# Designing a helical minibinder against RelE

The starting design is a 75-residue minibinder with three helices, two of which lie against the target, the bacterial addiction module toxin RelE.

Target sequence: MAKEEKPIEFCGDSLDRLRAFPQAAKQDMGYQIGLVQAGLEPEDSRPMKTVGNGVYEIRVKDETGAYRTFYIAKRQEAIYILHCFQKKTEKTAPKDLALGKQRFKELPPEPSKSRQ

Starting binder: YEEIRKETSNFLISALLDAKEKGNKKNFRIYLKFFKTFNKYKFLFSEGHISEKEAAKLLRKLLKEAKKVAKILSQ

Structure prediction before any mutation:
Amino acid sequence: MAKEEKPIEFCGDSLDRLRAFPQAAKQDMGYQIGLVQAGLEPEDSRPMKTVGNGVYEIRVKDETGAYRTFYIAKRQEAIYILHCFQKKTEKTAPKDLALGKQRFKELPPEPSKSRQ
Amino acid sequence: YEEIRKETSNFLISALLDAKEKGNKKNFRIYLKFFKTFNKYKFLFSEGHISEKEAAKLLRKLLKEAKKVAKILSQ
Repeated sequence: MAKEEKPIEFCGDSLDRLRAFPQAAKQDMGYQIGLVQAGLEPEDSRPMKTVGNGVYEIRVKDETGAYRTFYIAKRQEAIYILHCFQKKTEKTAPKDLALGKQRFKELPPEPSKSRQ
Repeated sequence: YEEIRKETSNFLISALLDAKEKGNKKNFRIYLKFFKTFNKYKFLFSEGHISEKEAAKLLRKLLKEAKKVAKILSQ
């Protein structure tokens, strides 16, 4: 009967980084993550296979800049927020990609499956 | 606060997913407006802009209105 929100796990300092977004971007990104938590798609997202299989990027912008969140929601136990950052250039900075990749590799094993 | 937050979340998630499954785009959009307001109240509380009591009051009012709308839309 009742559907429940999916738990969220903020990897590393991703929650601190999200909290540092300007107010409007922070509120909008929280809403987009809320959609993911409900089992829905964010309003503007794209796959990010370079970060990891099943990883997506939420895209939010406001008058101060463009903001991004790397996440994976295909796992049944939780949504993992890998990295939250401001995009300063047309291409995602190598350090942001590297951090997303590292945190994807550090995710715990999937329940009921041993994937390497 | 946590009790009403969870109740509101579960109700809206169920309504959204049901509307999506049935392809009812109009109802889905209506429930999305409630869900956006729900997330705004959570944000205001988490940022310390409103008290726990005020947040719970807002959520109770929101859930009551969402249930009224759901009854109308089911007709």

Every structure and binding outcome here is computed rather than measured.

Binder helix 1 follows the target's N-terminal loop. Its R5 forms a salt bridge and its S9 a hydrogen bond with target E5, while N10, I13 and L17 together cover target K3, E4, E5 and A38.

Helix 2 runs along a target helix. Binder F28 meets target L40 just beyond that helix, F35 rests on target G34 and L35, K36 and N39 touch target Y31, and F43 spans target Q23, K26 and Q27. Binder E47 pairs with target K26, and H49, in the following loop, hydrogen-bonds to target Q23.

Substitutions always refer to the binder. Each trial modifies the working design, meaning the best so far, and is compared with it.

## Helix 2 and the contacts along helix 1

Trial 1: once K42H is introduced, the design becomes a weaker binder in the prediction. Binder K42 only grazes target Q37, and histidine keeps no steady contact. Lysine's reach or charge may be useful here, but so faint a contact explains little.

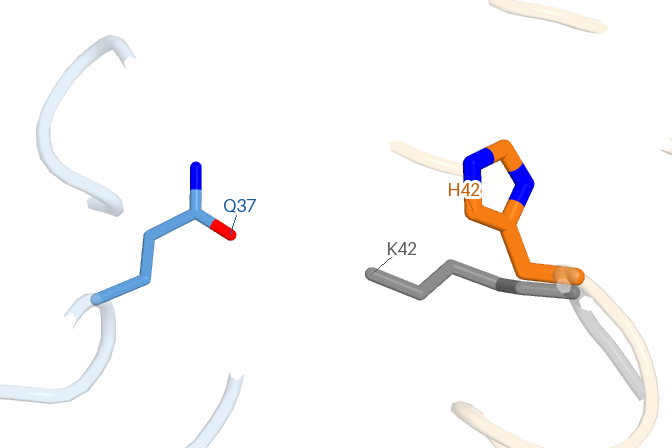
K42H near target Q37, with the old side chain in gray, the new one in orange and the target's residues in blue. Only one of the repeated predictions is pictured each time, with dashes for its possible hydrogen bonds; the text counts only contacts that most of the models share.

Trial 2: with F35L, predicted binding comes out far weaker than for the working design. Binder F35 lies over target G34 and L35, whereas the leucine variant cannot be placed reliably. Glycine leaves an exposed patch on a helix, and a broad, flat ring probably covers it better than a smaller, branched side chain.

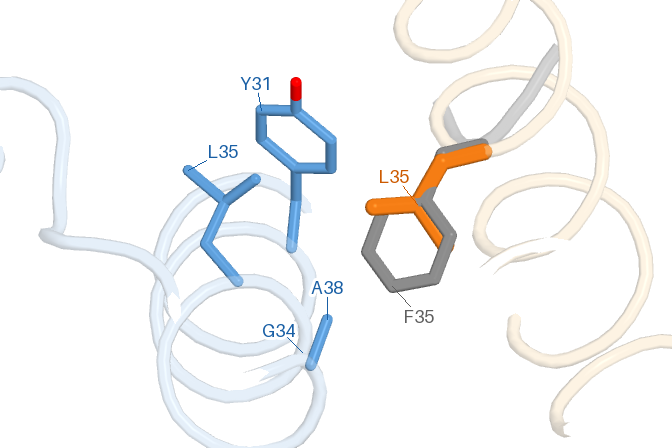
F35L beside target Y31, G34, L35 and A38.

Trial 3: R5L/F28L/N39Y/H49F probably impairs binding severely, going by the model. The set removes the charge that pairs with target E5, shrinks the side chain at target L40, adds bulk at target Y31 and gives up the hydrogen bond to target Q23. No trustworthy complex emerges, and the loss cannot be assigned to any one substitution.

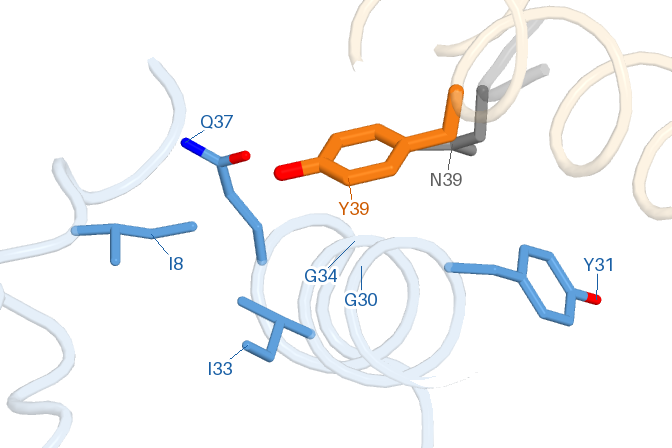
N39Y among target residues including G30, Y31, G34 and Q37.

Trial 4: R5E/L17A/F28L/L32F makes predicted binding far weaker. R5E puts a negative charge where arginine paired with target E5, so repulsion is plausible. L17A and F28L trim the side chains at target K3 and L40, and L32F enlarges one that only brushes target Y31 and L35. The variant's placement is too uncertain to show which of these matters.

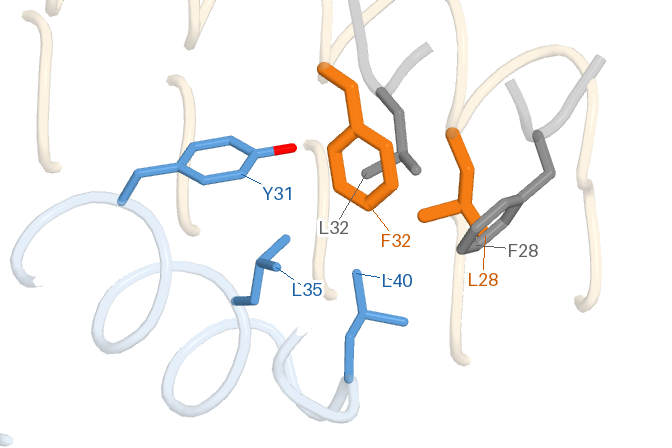
L32F and F28L near target Y31, L35 and L40.

Trial 5: set against the working design, L32I/F35L/K36R/E47R is predicted to underperform by a wide margin. It finds no convincing fit. F35L is already damaging alone, and E47R turns the acidic partner of target K26 into a like charge. These could hide any effect of the milder L32I and K36R near target Y31.

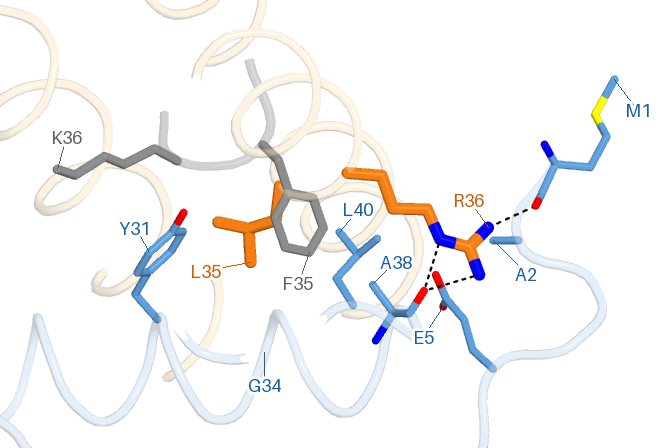
F35L and K36R with target residues including Y31, G34, A38 and L40.

Trial 6: as for R5G, this binder is expected to hold the target far more loosely. Glycine cannot make the salt bridge to target E5, and the model no longer settles on a binding mode. Glycine also tends to destabilize helices, so both the lost charge pair and a looser helix 1 may contribute.

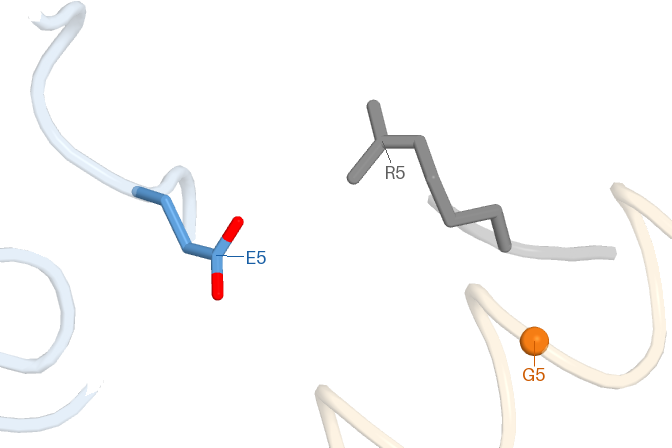
R5G opposite target E5.

## The face along the target helix

Trial 7: once F43H is introduced, the design becomes a much weaker binder in the model. Binder F43 lies across target Q23, K26 and Q27, while the histidine variant has no dependable placement. Those target residues have polar tips but hydrocarbon stems, which probably suit a phenyl ring better than the smaller, polar imidazole.

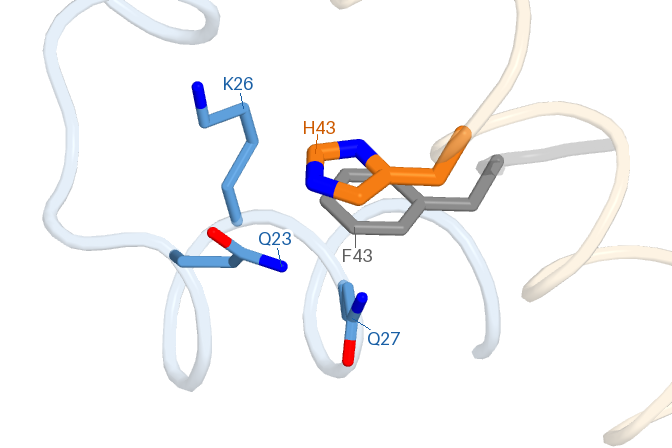
F43H beside target Q23, K26 and Q27.

Trial 8: with N39H, computed binding comes out far stronger than for the working design. Binder N39 touches only target Y31, and histidine keeps that contact while also reaching target G34. A compact polar ring may sit more comfortably than the amide beside the tyrosine, though this does not show that a ring is required. N39H is carried forward.

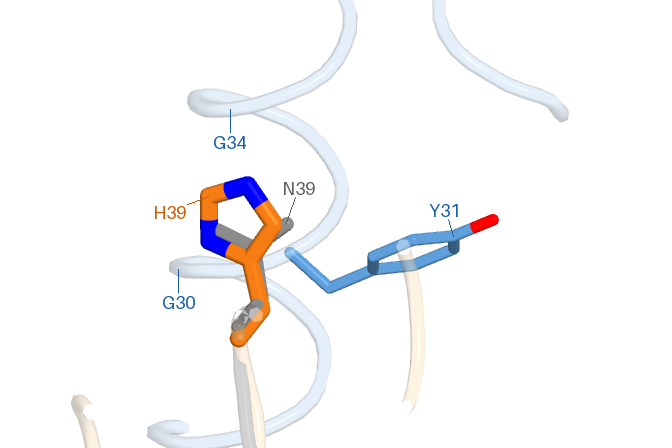
N39H next to target G30, Y31 and G34.

Trial 9: E47W probably impairs binding greatly, according to the prediction. Binder E47 forms a salt bridge with target K26. Tryptophan still lies against that lysine but offers no opposite charge, which suggests that charge pairing is worth more here than a large contact surface.

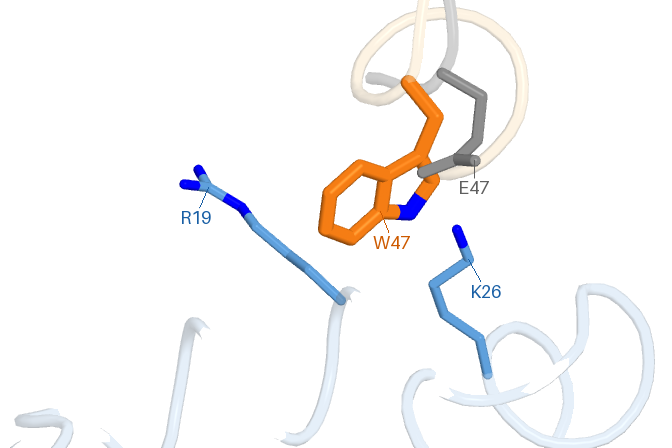
E47W near target R19 and K26.

## Helix 1 and the loop after helix 2

Trial 10: I13N/L17F/E21Y/H39I makes modelled binding far weaker. In the working design, binder I13 nestles among target K3, E4, E5 and A38, L17 touches target L40, and E21 has no steady partner. The variant cannot be positioned with confidence. A polar residue at 13 and a branched hydrophobe at 39 are both plausible causes, but neither is tested alone.

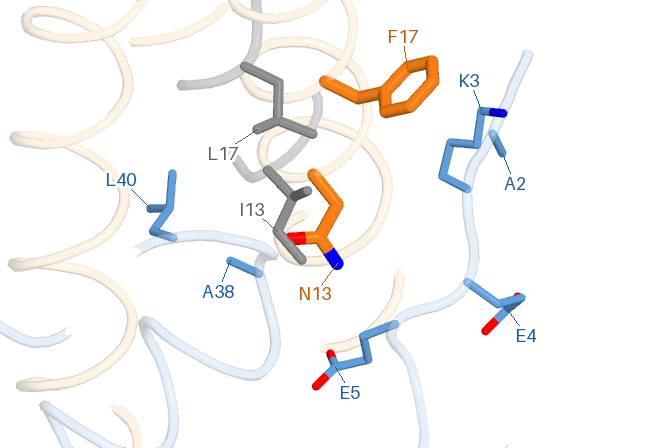
I13N and L17F with target residues including K3, E4, E5, A38 and L40.

Trial 11: R5H/S14E/E21W/E47W falls far short of the working design in predicted binding. It replaces the salt-bridge partners of both target E5 and target K26, and no reliable complex results. E47W is costly even alone, so little can be learned about S14E, at the fringe of target K3, or about E21W.

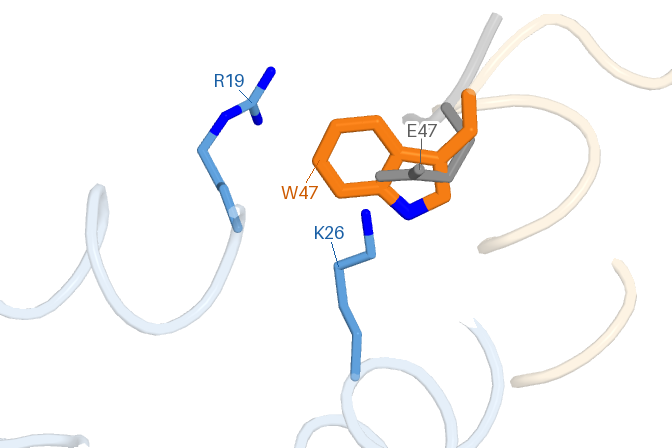
E47W, one of this trial's substitutions, with target R19 and K26.

Trial 12: as for H49F, this binder is predicted to hold the target more tightly. In the working design, binder H49 now only skims target Q23, whereas phenylalanine settles against it. The larger, less polar ring probably covers the glutamine better. H49F is carried forward. It was also part of the losing set in trial 3, a reminder that a poor combination can contain a useful substitution.

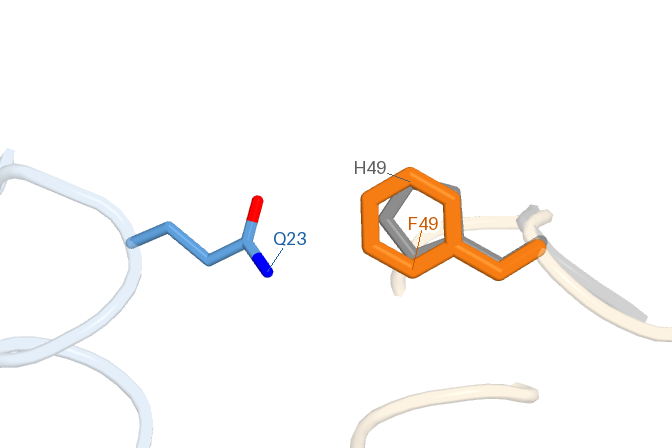
H49F beside target Q23.

Trial 13: once S9K/I13M/F43N/E47D is introduced, the design becomes a far weaker binder by prediction. S9K and I13M alter side chains next to target E5, F43N removes the ring over target Q23, K26 and Q27, and E47D shortens the acid that reaches target K26. Losing the ring would fit trial 7, but with several changes and no credible placement, the cause stays open.

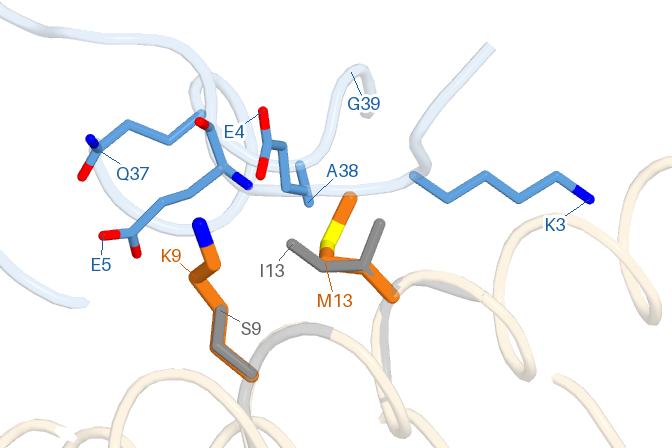
I13M and S9K, with the variant laid onto the earlier design's pose, near target residues including K3, E4, E5 and A38.

## The surrounding scaffold and the helix 2 side

Trial 14: with A15L/N27D/A56K/E65D, predicted binding comes out stronger than for the working design. None of these positions contacts the target steadily, before or after. Elsewhere, binder N10 gains a hydrogen bond to the backbone of target E5, and binder E21 gains a salt bridge to target K3. The effect looks indirect, perhaps a change in how helix 1 sits, and no single substitution can take the credit. All four are carried forward.

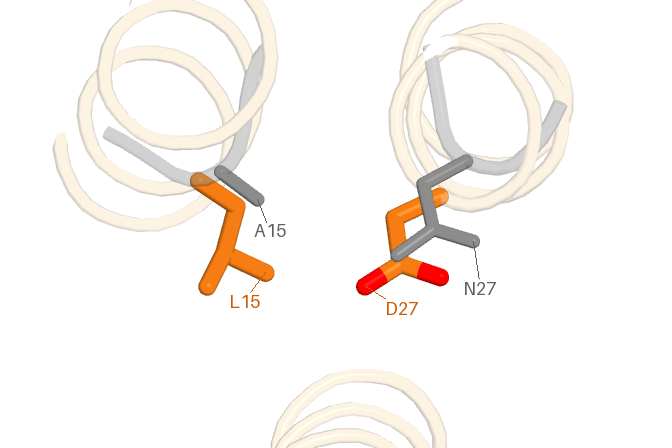
A15L and N27D, with no target residue close enough to be drawn.

Trial 15: F43T probably impairs binding, judging by the model. Threonine keeps contact with target K26 and Q27 but loses target Q23. Binder E21 also loses its salt bridge to target K3, F35 trades target A38 for target Y31, and K20 picks up target L40. The smaller side chain seems to let the interface shift. This loss is milder than with F43H, although the two substitutions are made in different designs.

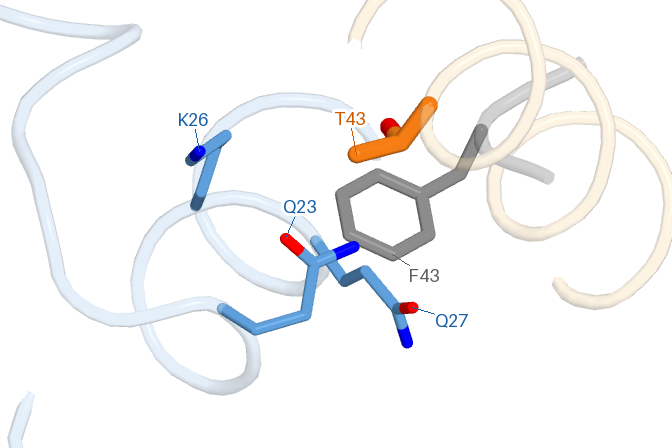
F43T beside target Q23, K26 and Q27.

Trial 16: E3K/L15A/D27N/K56A makes computed binding weaker. These positions have no steady target contact in either form, yet the hydrogen bond from binder N10 and the salt bridge from binder E21 disappear. Three of the substitutions reverse changes from trial 14, supporting the idea that something among binder L15, D27 and K56 helps position helix 1. E3K could also contribute to the loss.

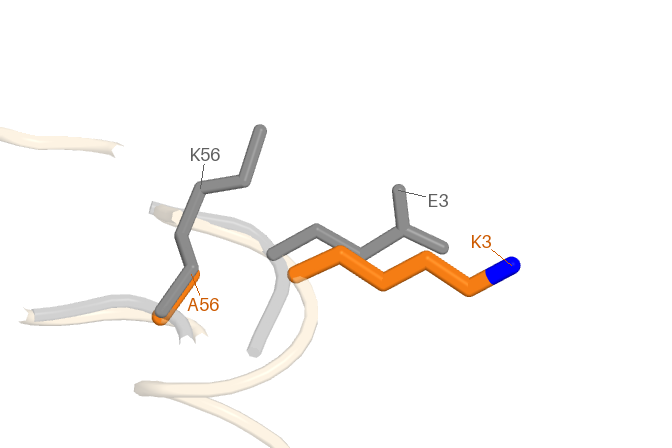
E3K and K56A, with no target residue near enough to appear.

Trial 17: compared with the working design, H39S roughly matches it in predicted binding. Binder H39 by now contacts only target Y31, and serine does the same, although binder F35 loses its contact with target A38. A ring therefore seems unnecessary in this design, and the contacts do not fully explain histidine's earlier advantage over asparagine. The working design keeps H39.

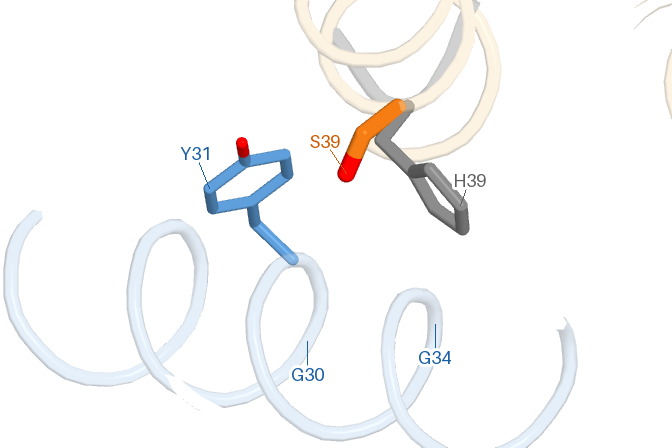
H39S next to target G30, Y31 and G34.

Trial 18: as for F49Y, this binder is expected to hold the target about as well as the working design. Phenylalanine rests against target Q23, while tyrosine hydrogen-bonds to it. One interaction apparently makes up for the other, so either six-membered ring serves. F49 stays.

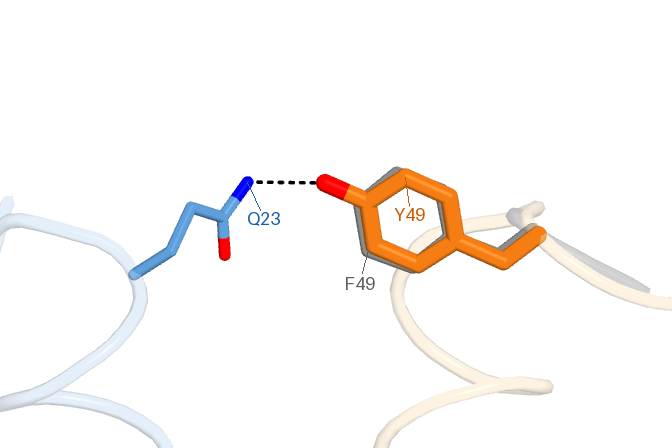
F49Y beside target Q23.

## The whole interface

The best design overall comes from trial 14 and carries A15L/N27D/N39H/H49F/A56K/E65D relative to the start. It is predicted to bind far better than the starting design, and its interface is modelled with confidence.

Final binder: YEEIRKETSNFLISLLLDAKEKGNKKDFRIYLKFFKTFHKYKFLFSEGFISEKEAKKLLRKLLKDAKKVAKILSQ

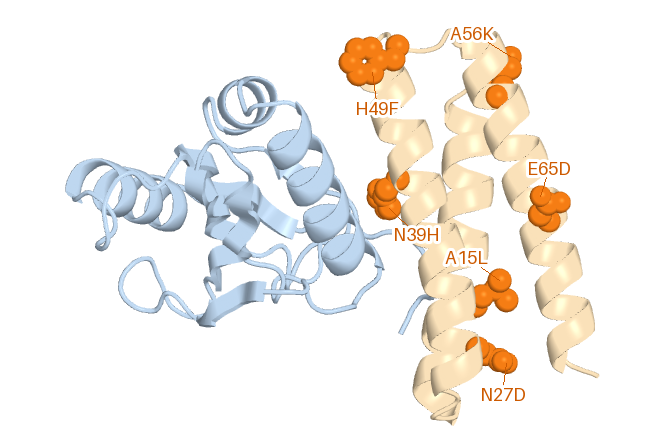
The whole final complex, with the target in pale blue, the binder in pale orange and the side chains that differ from the start as orange spheres.

The predictions favor aromatic side chains along the target helix: binder F35 over target G34, L35 and A38, F43 across target Q23, K26 and Q27, and phenylalanine or tyrosine at 49 beside target Q23. At binder position 39, against target Y31, histidine does much better than asparagine, and serine can replace it in the final design.

They also favor complementary charges at both ends of the interface, with binder R5 facing target E5 and binder E47 facing target K26. The final model adds binder D18 and E21 paired with target K3, and N10 bonded to the backbone of target E5. Binder I13 lies between the target's N-terminal loop and target A38, while L16, L17 and F28 gather around target L40, though none of these supporting positions is tested alone. The scaffold residues L15, D27, K56 and D65 are best kept as a group.

The changes to avoid, on these predictions, are leucine at 35, histidine or threonine at 43, histidine at 42, glycine at 5 and tryptophan in place of the acid at 47.